# Antibody substitutions at the surface of an FeS cluster biogenesis protein

The target was an FeS cluster biogenesis domain-containing protein from Pseudomonadota, possibly represented by a single domain.

Target sequence: MFKITPEAAMQIKKNNTDNLPLRVAAKYEEDGSIHYGMGFDDRGLDEDITIKSEGIDIVIEASSIPILNDTTLDYAKLDGDDQSFIFINPKDPNYKAPTE

Starting antibody Fv: VH: EVQLQQSGPELVQPGASVKISCKTSGYTSNLLAMHWVKQSHGKSLEWIGGINLRTDKASYKQSFKDKATLTVDKSSSTAYMELNSLTSEDSAVYYCATYGGAYWGQGTLVTVSA VL: DILLTQSPAILSVSPGERVSFSCRASQSVSFMFHWFQQRINGSPRLLIEYIDKLASGIPSRFSGSGSGTDFTLTINSVESEDIADYYCQQRFLNPRTFGSGTKLEIK

Structure prediction before any mutation:
């Protein structure tokens, strides 16, 4: 359901100096927009959902699953800027389809 | 339940080294890293570094890169921090912590005498 | 390094009062933001993780809120056992950093 691109996986491996799983979360703001978060975490798998995408262990907080369903984490240029991590989520009111 | 037991207090001379231990007991299947934190008297907490318990790879705050060495002995479930070339500025309580800060050792007081 | 600025340095309140602790980050820390309590002679104790999630065993009078760079810890009815120092922490980027702390005093 949630997945990452090969480009995102490559950059995650470069950034993960602690060799820890990637934690991903999302929540709705009061205005209906979605706030995304990512980070490397040393916490295990209590009530979290664990998936593997592109060889990366990903930990997703259970409350984030409805929001992150059908979401893809990519590492790409948006509007000609330097590459950054972007969340591609069709349910996000600020969603802008990538130009490929 | 996880418990972290640290070695006892140390009184040492300037220039010496000290090695602090942190032994993990209890259920440990989802502990991924051990972190070390310094707290000088009356001051805030300062992250020193962390060690991945699966790969043995350590990372350090830059100011501690030449001061601290983190290791782990998996057979005894014990993590270690060695502090070298001690000065009075190294006098502090040192904690080990894991599982996102849910488990902390009791702290080890290091006093570097003048 | 990400600087966490806690204010005020000291809060002095009566039992039963509602108190709030402020922590501001020098840049966004995403959701990798946590609160700790440290009683005198004690080790830090995790109160709130990931901004607003109550840690295991922590009374429901504690709550967290915030986003981006501004974060708040709240005790809705202070009890005498809450006398402690309170620290915020970010784990978004290494080095992981803590705030300077807020001491809670109870009259």
């Amino acid at each position: 359901m949630f997945k990452i691109t090969p480009e995102a996986a490559m950059q995650i491996k470069k950034n993960n100096t602690d060799n820890l799983p990637l934690r991903v979360a999302a929540k709705y703001e009061e205005d209906g927009s979605i706030h995304y978060g990512m980070g490397f975490d040393d916490r295990g798998l209590d009530e979290d959902i664990t998936i593997k995408s592109e060889g990366i262990d990903i930990v997703i907080e259970a409350s984030s699953i409805p929001i992150l369903n059908d979401t893809t984490l990519d590492y790409a240029k948006l509007d000609g800027d330097d590459q950054s991590f972007i969340f591609i989520n069709p349910k996000d009111p600020n969603y802008k389809a990538p130009t490929e | 339940e996880v418990q972290l037991q640290q070695s006892g207090p140390e009184l040492v001379q300037p220039g010496a080294s000290v090695k602090i231990s942190c032994k993990t007991s209890g259920y440990t299947s989802n502990l991924l890293a051990m972190h070390w934190v310094k707290q000088s008297h009356g001051k805030s907490l300062e992250w020193i570094g962390g060690i991945n318990l699966r790969t043995d790879k350590a990372s350090y705050k830059q100011s501690f890169k030449d001061k601290a060495t983190l290791t782990v002995d998996k057979s005894s479930s014990t993590a270690y921090m060695e502090l070298n070339s001690l000065t009075s500025e190294d006098s502090a309580v040192y904690y080990c912590a894991t599982y996102g800060g849910a488990y902390w050792g009791q702290g080890t007081l290091v006093t570097v005498s003048a | 390094d990400i600087l966490l600025t806690q204010s005020p340095a000291i809060l002095s309140v009566s039992p039963g009062e509602r108190v709030s602790f402020s922590c501001r980050a020098s840049q966004s820390v995403s959701f990798m933001f946590h609160w700790f309590q440290q009683r005198i002679n004690g080790s830090p104790r995790l109160l709130i993780e990931y901004i607003d999630k109550l840690a295991s065993g922590i009374p429901s009078r504690f709550s967290g809120s915030g986003s981006g760079t501004d974060f708040t810890l709240t005790i809705n009815s202070v009890e005498s056992e809450d006398i402690a120092d309170y620290y915020c922490q970010q784990r978004f980027l290494n080095p992981r950093t803590f705030g300077s702390g807020t001491k809670l005093e109870i009259k």

The site combined a strand surface, including Arg23 and Gly37 to Phe40, with loops carrying Asp18, Asp41, Asp42, Arg43 and Glu61. Antibody residues are labelled heavy or light and numbered sequentially along each chain; unlabelled residues belong to the target. All structures and binding effects were model predictions, and experiments might show otherwise. Each design was built on and compared with the best so far, termed the reference.

## 1. Light Phe31 to Ile

Changing light Phe31 to Ile in CDR-L1 was predicted to boost binding greatly. The ring had rested against Arg23, Ala25, Gly37 and Met38, whereas isoleucine touched only Arg23 and Gly37. Elsewhere, light Arg91 gained a salt bridge to Asp42 and light Tyr50 met Arg43, although heavy Gly100 lost its hydrogen bond to Asp42. The smaller hydrophobic group may have let neighbouring loops settle better. This design became the reference.

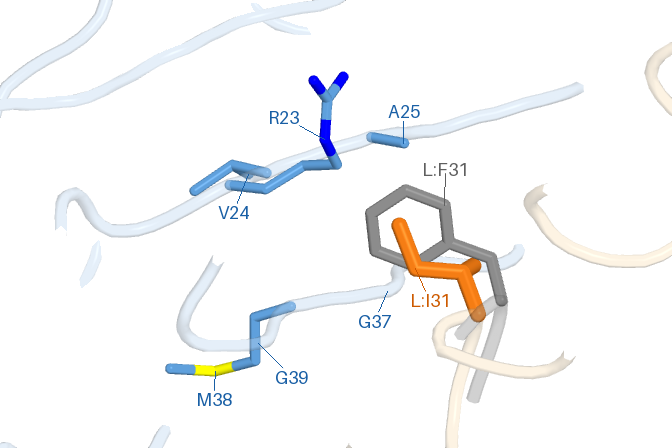
Light Phe31 (gray) to Ile (orange), with target residues including Arg23 and Gly37 in blue. In every panel, a dashed line is a polar contact in that particular model; the text follows the consensus of the predictions, so the two can differ.

## 2. Light Ile31 to Gln

Substituting light Ile31 with Gln gave a predicted loss. Glutamine gave up the packing on Arg23 and Gly37, the antibody shifted, and hydrogen bonds to Asp18 and Met38 disappeared. A flexible polar group probably suited this patch less well than a compact hydrophobic one. Isoleucine was retained.

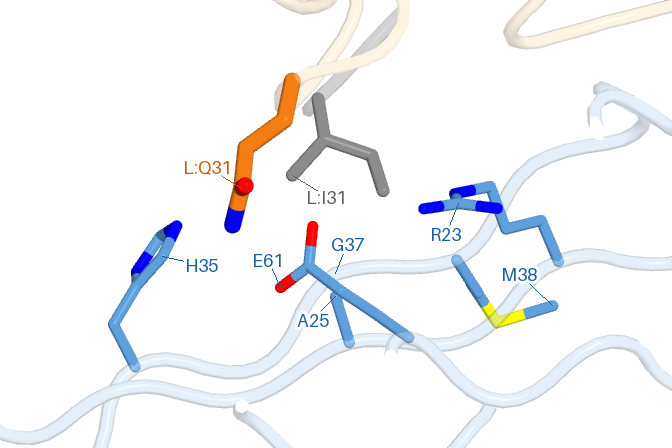
Light Ile31 to Gln beside Arg23, Ala25 and Gly37.

## 3. Heavy Gly100 to Tyr

Replacing heavy Gly100 with Tyr in CDR-H3 was predicted to diminish binding severely. Glycine had only grazed Asp42 and Arg43, and with tyrosine the complex could not be placed reliably. There may have been no room for a ring against this loop. The reference stood.

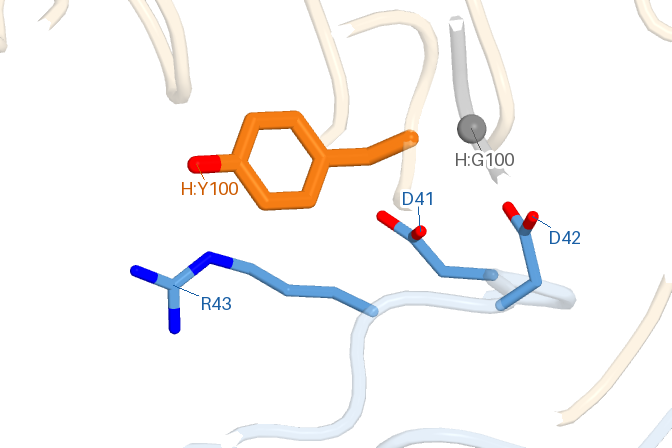
Heavy Gly100 to Tyr near Asp41, Asp42 and Arg43.

## 4. Light Ser30 to Met

Light Ser30 to Met produced a predicted loss and was discarded. Serine had hydrogen-bonded to the Met38 backbone, while methionine merely lay against Gly37 and Met38. Heavy His35 also lost its bond to Asp42. The exposed strand backbone apparently preferred a small polar partner.

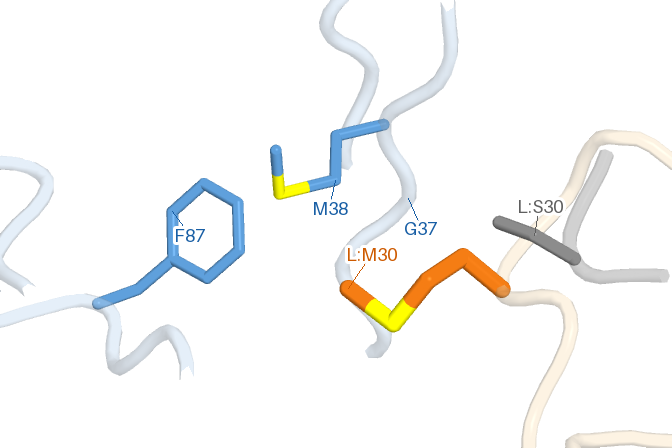
Light Ser30 to Met beside Gly37 and Met38.

## 5. Light Ala55 to Val and light Arg96 to Tyr

Together, light Ala55 to Val and light Arg96 to Tyr were predicted to boost binding. Light position 55, in CDR-L2, made no stable target contact either way. In CDR-L3, a salt bridge to Asp42 gave way to glancing contacts with Asp18, Leu20 and Phe40. Asp42 lost its bond to heavy His35 but gained backbone hydrogen bonds from heavy Tyr99 and Gly100, which may have compensated. Neither substitution could be credited alone, and both entered the reference.

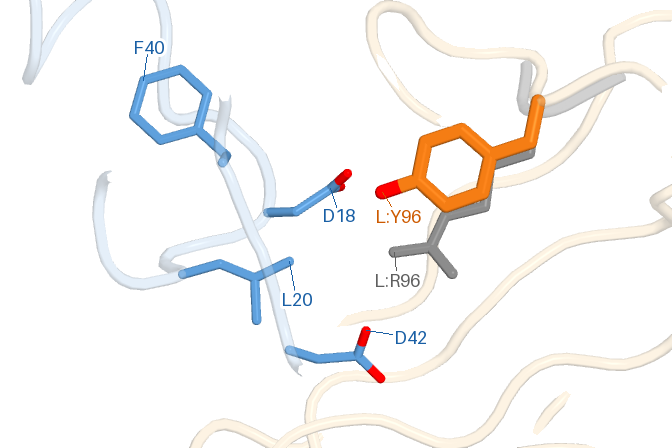
Light Arg96 to Tyr among Asp18, Leu20, Phe40 and Asp42.

## 6. Light Met32 to Arg

A large predicted loss followed the substitution of light Met32 with Arg. Methionine had packed against Gly39 and Asp41, and the variant yielded no dependable binding orientation. Despite the nearby aspartate, a long charged group was probably hard to bury so close to Arg23. Methionine stayed.

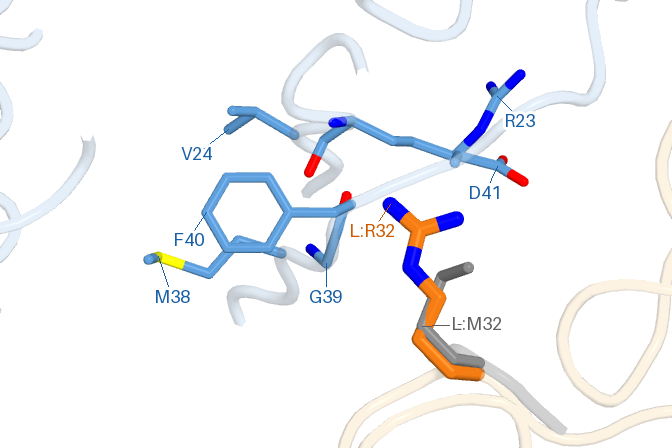
Light Met32 to Arg, laid onto the earlier design's pose, near Arg23, Gly39 and Asp41.

## 7. Heavy Tyr99 to Asn

Heavy Tyr99 to Asn, in CDR-H3, brought a predicted gain and became the reference. Asparagine preserved the hydrogen bonds to Asp42 and the Gly44 backbone, along with packing on Arg43. Packing on Gly44 was lost, as was that of light Tyr50 on Leu45. These contacts did not explain the gain, though a smaller polar residue may have fitted the loop more easily.

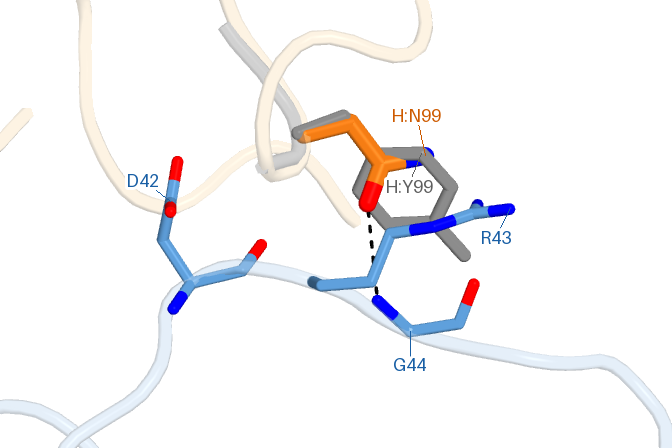
Heavy Tyr99 to Asn alongside Asp42, Arg43 and Gly44.

## 8. Heavy Gly100 to Leu and light Ser30 to Lys

Combining heavy Gly100 to Leu with light Ser30 to Lys was predicted to diminish binding sharply. Leucine kept the backbone bond to Asp42 and added packing on Asp41 and Arg43, but lysine lost serine's bond to Met38. The antibody moved, separating light Ile31 from Arg23. Added bulk at either position could have been responsible, and neither substitution was kept.

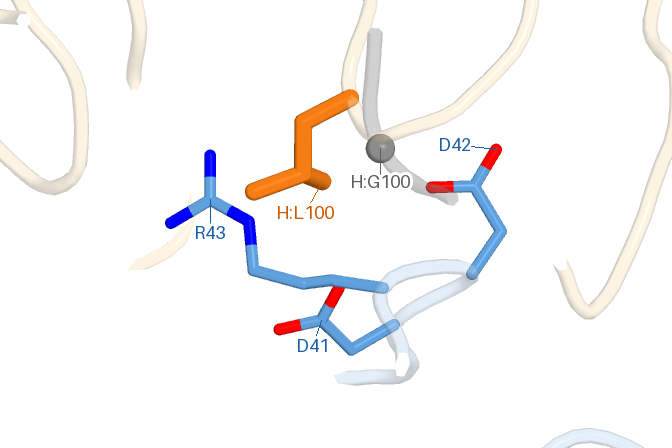
Heavy Gly100 to Leu beside Asp41, Asp42 and Arg43.

## 9. Heavy Asn52 to Thr and heavy Gly100 to Val

Heavy Asn52 to Thr with heavy Gly100 to Val gave a large predicted loss. In CDR-H2, asparagine had bonded to the backbones of Asp18 and Asn19, whereas threonine reached only Asp18. Valine added packing on Arg43, while light Arg91 lost its salt bridge to Asp41. The effects were inseparable, but crowding at heavy position 100 was again plausible. The reference was unchanged.

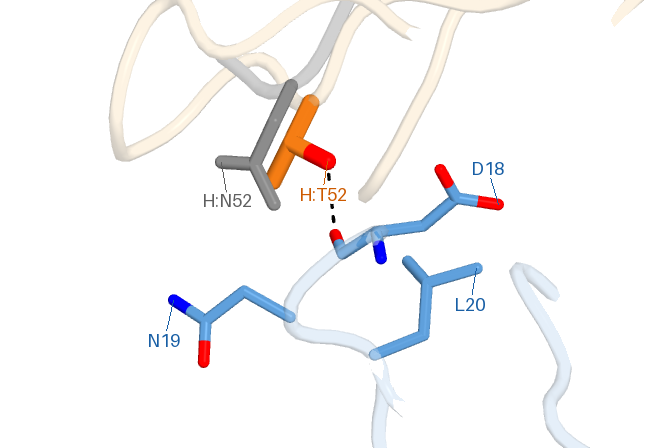
Heavy Asn52 to Thr beside Asp18, Asn19 and Leu20.

## 10. Heavy Ser59 to Thr and heavy Asn99 to Ser

Predicted binding was essentially unchanged by heavy Ser59 to Thr with heavy Asn99 to Ser. Threonine, also a hydroxyl residue, maintained the CDR-H2 bond to Asp18. Serine kept the backbone bond to Asp42 but lost Arg43 and Gly44, perhaps offset by heavy His35 regaining its bond to Asp42. The pair was not adopted.

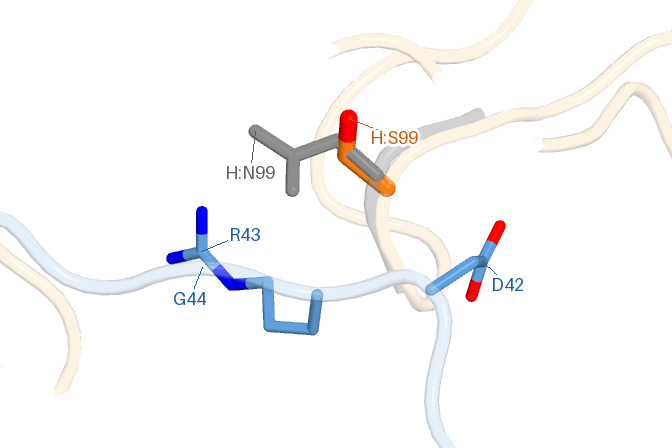
Heavy Asn99 to Ser near Asp42, Arg43 and Gly44.

## 11. Light Tyr50 to Ala and light Asn94 to Tyr

Light Tyr50 to Ala, paired with light Asn94 to Tyr, was predicted to diminish binding greatly. The CDR-L2 tyrosine had hydrogen-bonded to Arg23 and Asp41 and packed against both and Arg43; alanine held none of these. The new CDR-L3 tyrosine still bonded to Asp18 and also reached Asn15 and Asn16, but the antibody shifted. The added peripheral contacts seemingly could not replace central ones, and both substitutions were dropped.

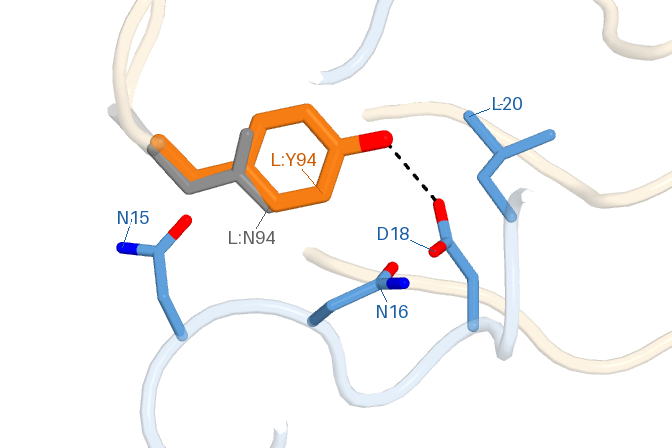
Light Asn94 to Tyr near Asn15, Asn16 and Asp18, with the old binder laid onto the new pose.

## 12. Heavy Leu32 to Gln and light Tyr50 to Glu

A large predicted loss accompanied heavy Leu32 to Gln with light Tyr50 to Glu. In CDR-H1, glutamine retained leucine's contact with Pro21 but not with Asp42. Glutamate formed a salt bridge to Arg23, yet sat near the like charge of Glu61 and lacked the ring's packing. The antibody shifted, and repulsion and lost packing may both have contributed. The reference remained.

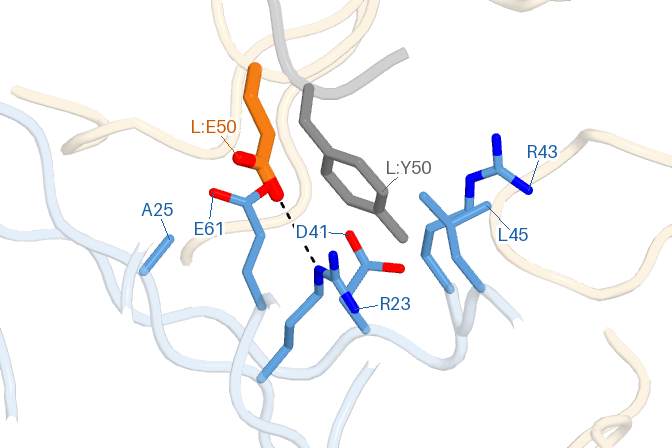
Light Tyr50 to Glu among Arg23, Asp41, Arg43 and Glu61.

## 13. Light Lys53 to Asn

Light Lys53 to Asn, in CDR-L2, made no appreciable difference to predicted binding. A hydrogen bond to Glu61 replaced the salt bridge and packing, suggesting that a neutral polar partner sufficed there. Lysine was kept.

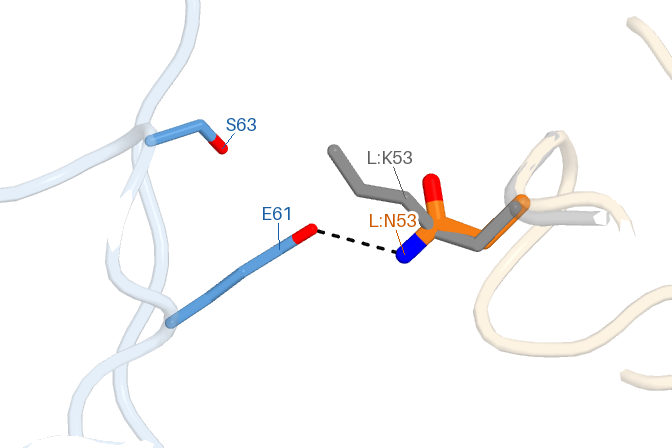
Light Lys53 to Asn beside Glu61 and Ser63.

## 14. Heavy Leu32 to Met and light Arg91 to Gln

Heavy Leu32 to Met with light Arg91 to Gln was predicted to diminish binding. Methionine reproduced the packing on Pro21 and Asp42, but glutamine, in CDR-L3, lost the salt bridges to Asp41 and Asp42. The missing charge was the likelier cause, although it was not tested alone. Neither substitution was carried forward.

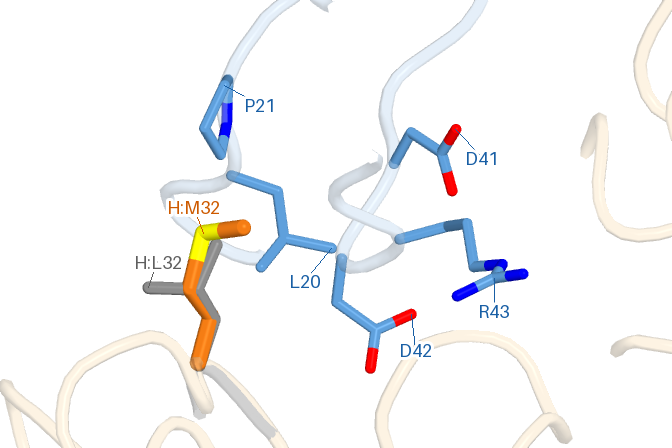
Heavy Leu32 to Met beside Pro21 and Asp42.

## 15. Heavy Asn99 to Ser

On its own, heavy Asn99 to Ser left predicted binding about level. As in design 10, the Arg43 and Gly44 contacts vanished, the backbone bond to Asp42 persisted, and heavy His35 bonded to Asp42. Either small polar residue appeared adequate, and the reference kept asparagine.

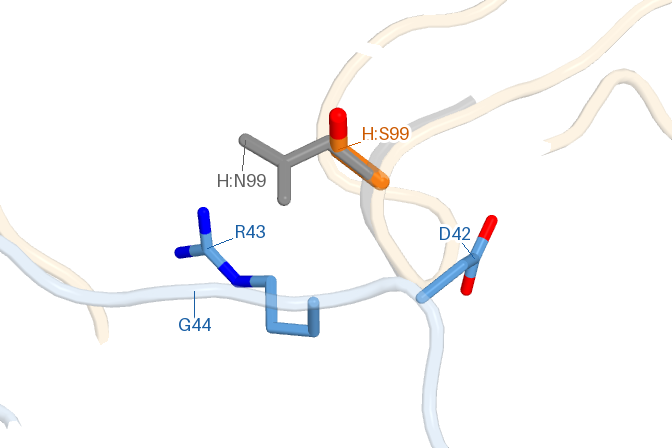
Heavy Asn99 to Ser alongside Asp42, Arg43 and Gly44.

## What the predictions favored

Design 7 was the best overall, with a confidently modelled interface and a large predicted gain over the start. It carried light Ile31, Val55 and Tyr96, and heavy Asn99.

Final sequence: VH: EVQLQQSGPELVQPGASVKISCKTSGYTSNLLAMHWVKQSHGKSLEWIGGINLRTDKASYKQSFKDKATLTVDKSSSTAYMELNSLTSEDSAVYYCATNGGAYWGQGTLVTVSA VL: DILLTQSPAILSVSPGERVSFSCRASQSVSIMFHWFQQRINGSPRLLIEYIDKLVSGIPSRFSGSGSGTDFTLTINSVESEDIADYYCQQRFLNPYTFGSGTKLEIK

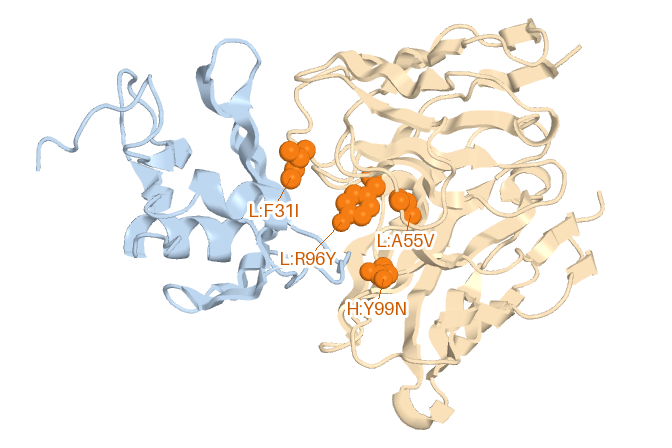
The final complex, with the target pale blue, the antibody pale orange and the substituted side chains as orange spheres.

On the strands, the predictions favored a compact hydrophobic residue at light 31, methionine at light 32 and a small hydrogen-bonding residue at light 30. Around Asp41 to Gly44, they favored glycine at heavy 100 and a small polar residue at heavy 99. Paired substitutions also supported, less directly, keeping light Tyr50 across Arg23, Asp41 and Arg43, light Arg91 against the two aspartates, and heavy Asn52 against the backbone of Asp18 and Asn19.

The salt bridges from light positions 53 and 96 appeared dispensable. The changes to avoid were bulk at heavy 100, long side chains at light 30, glutamine at light 31, arginine at light 32 and, probably, an acid at light 50. Overall, the modelled site rewarded close fit and well-placed hydrogen bonds more than larger side chains.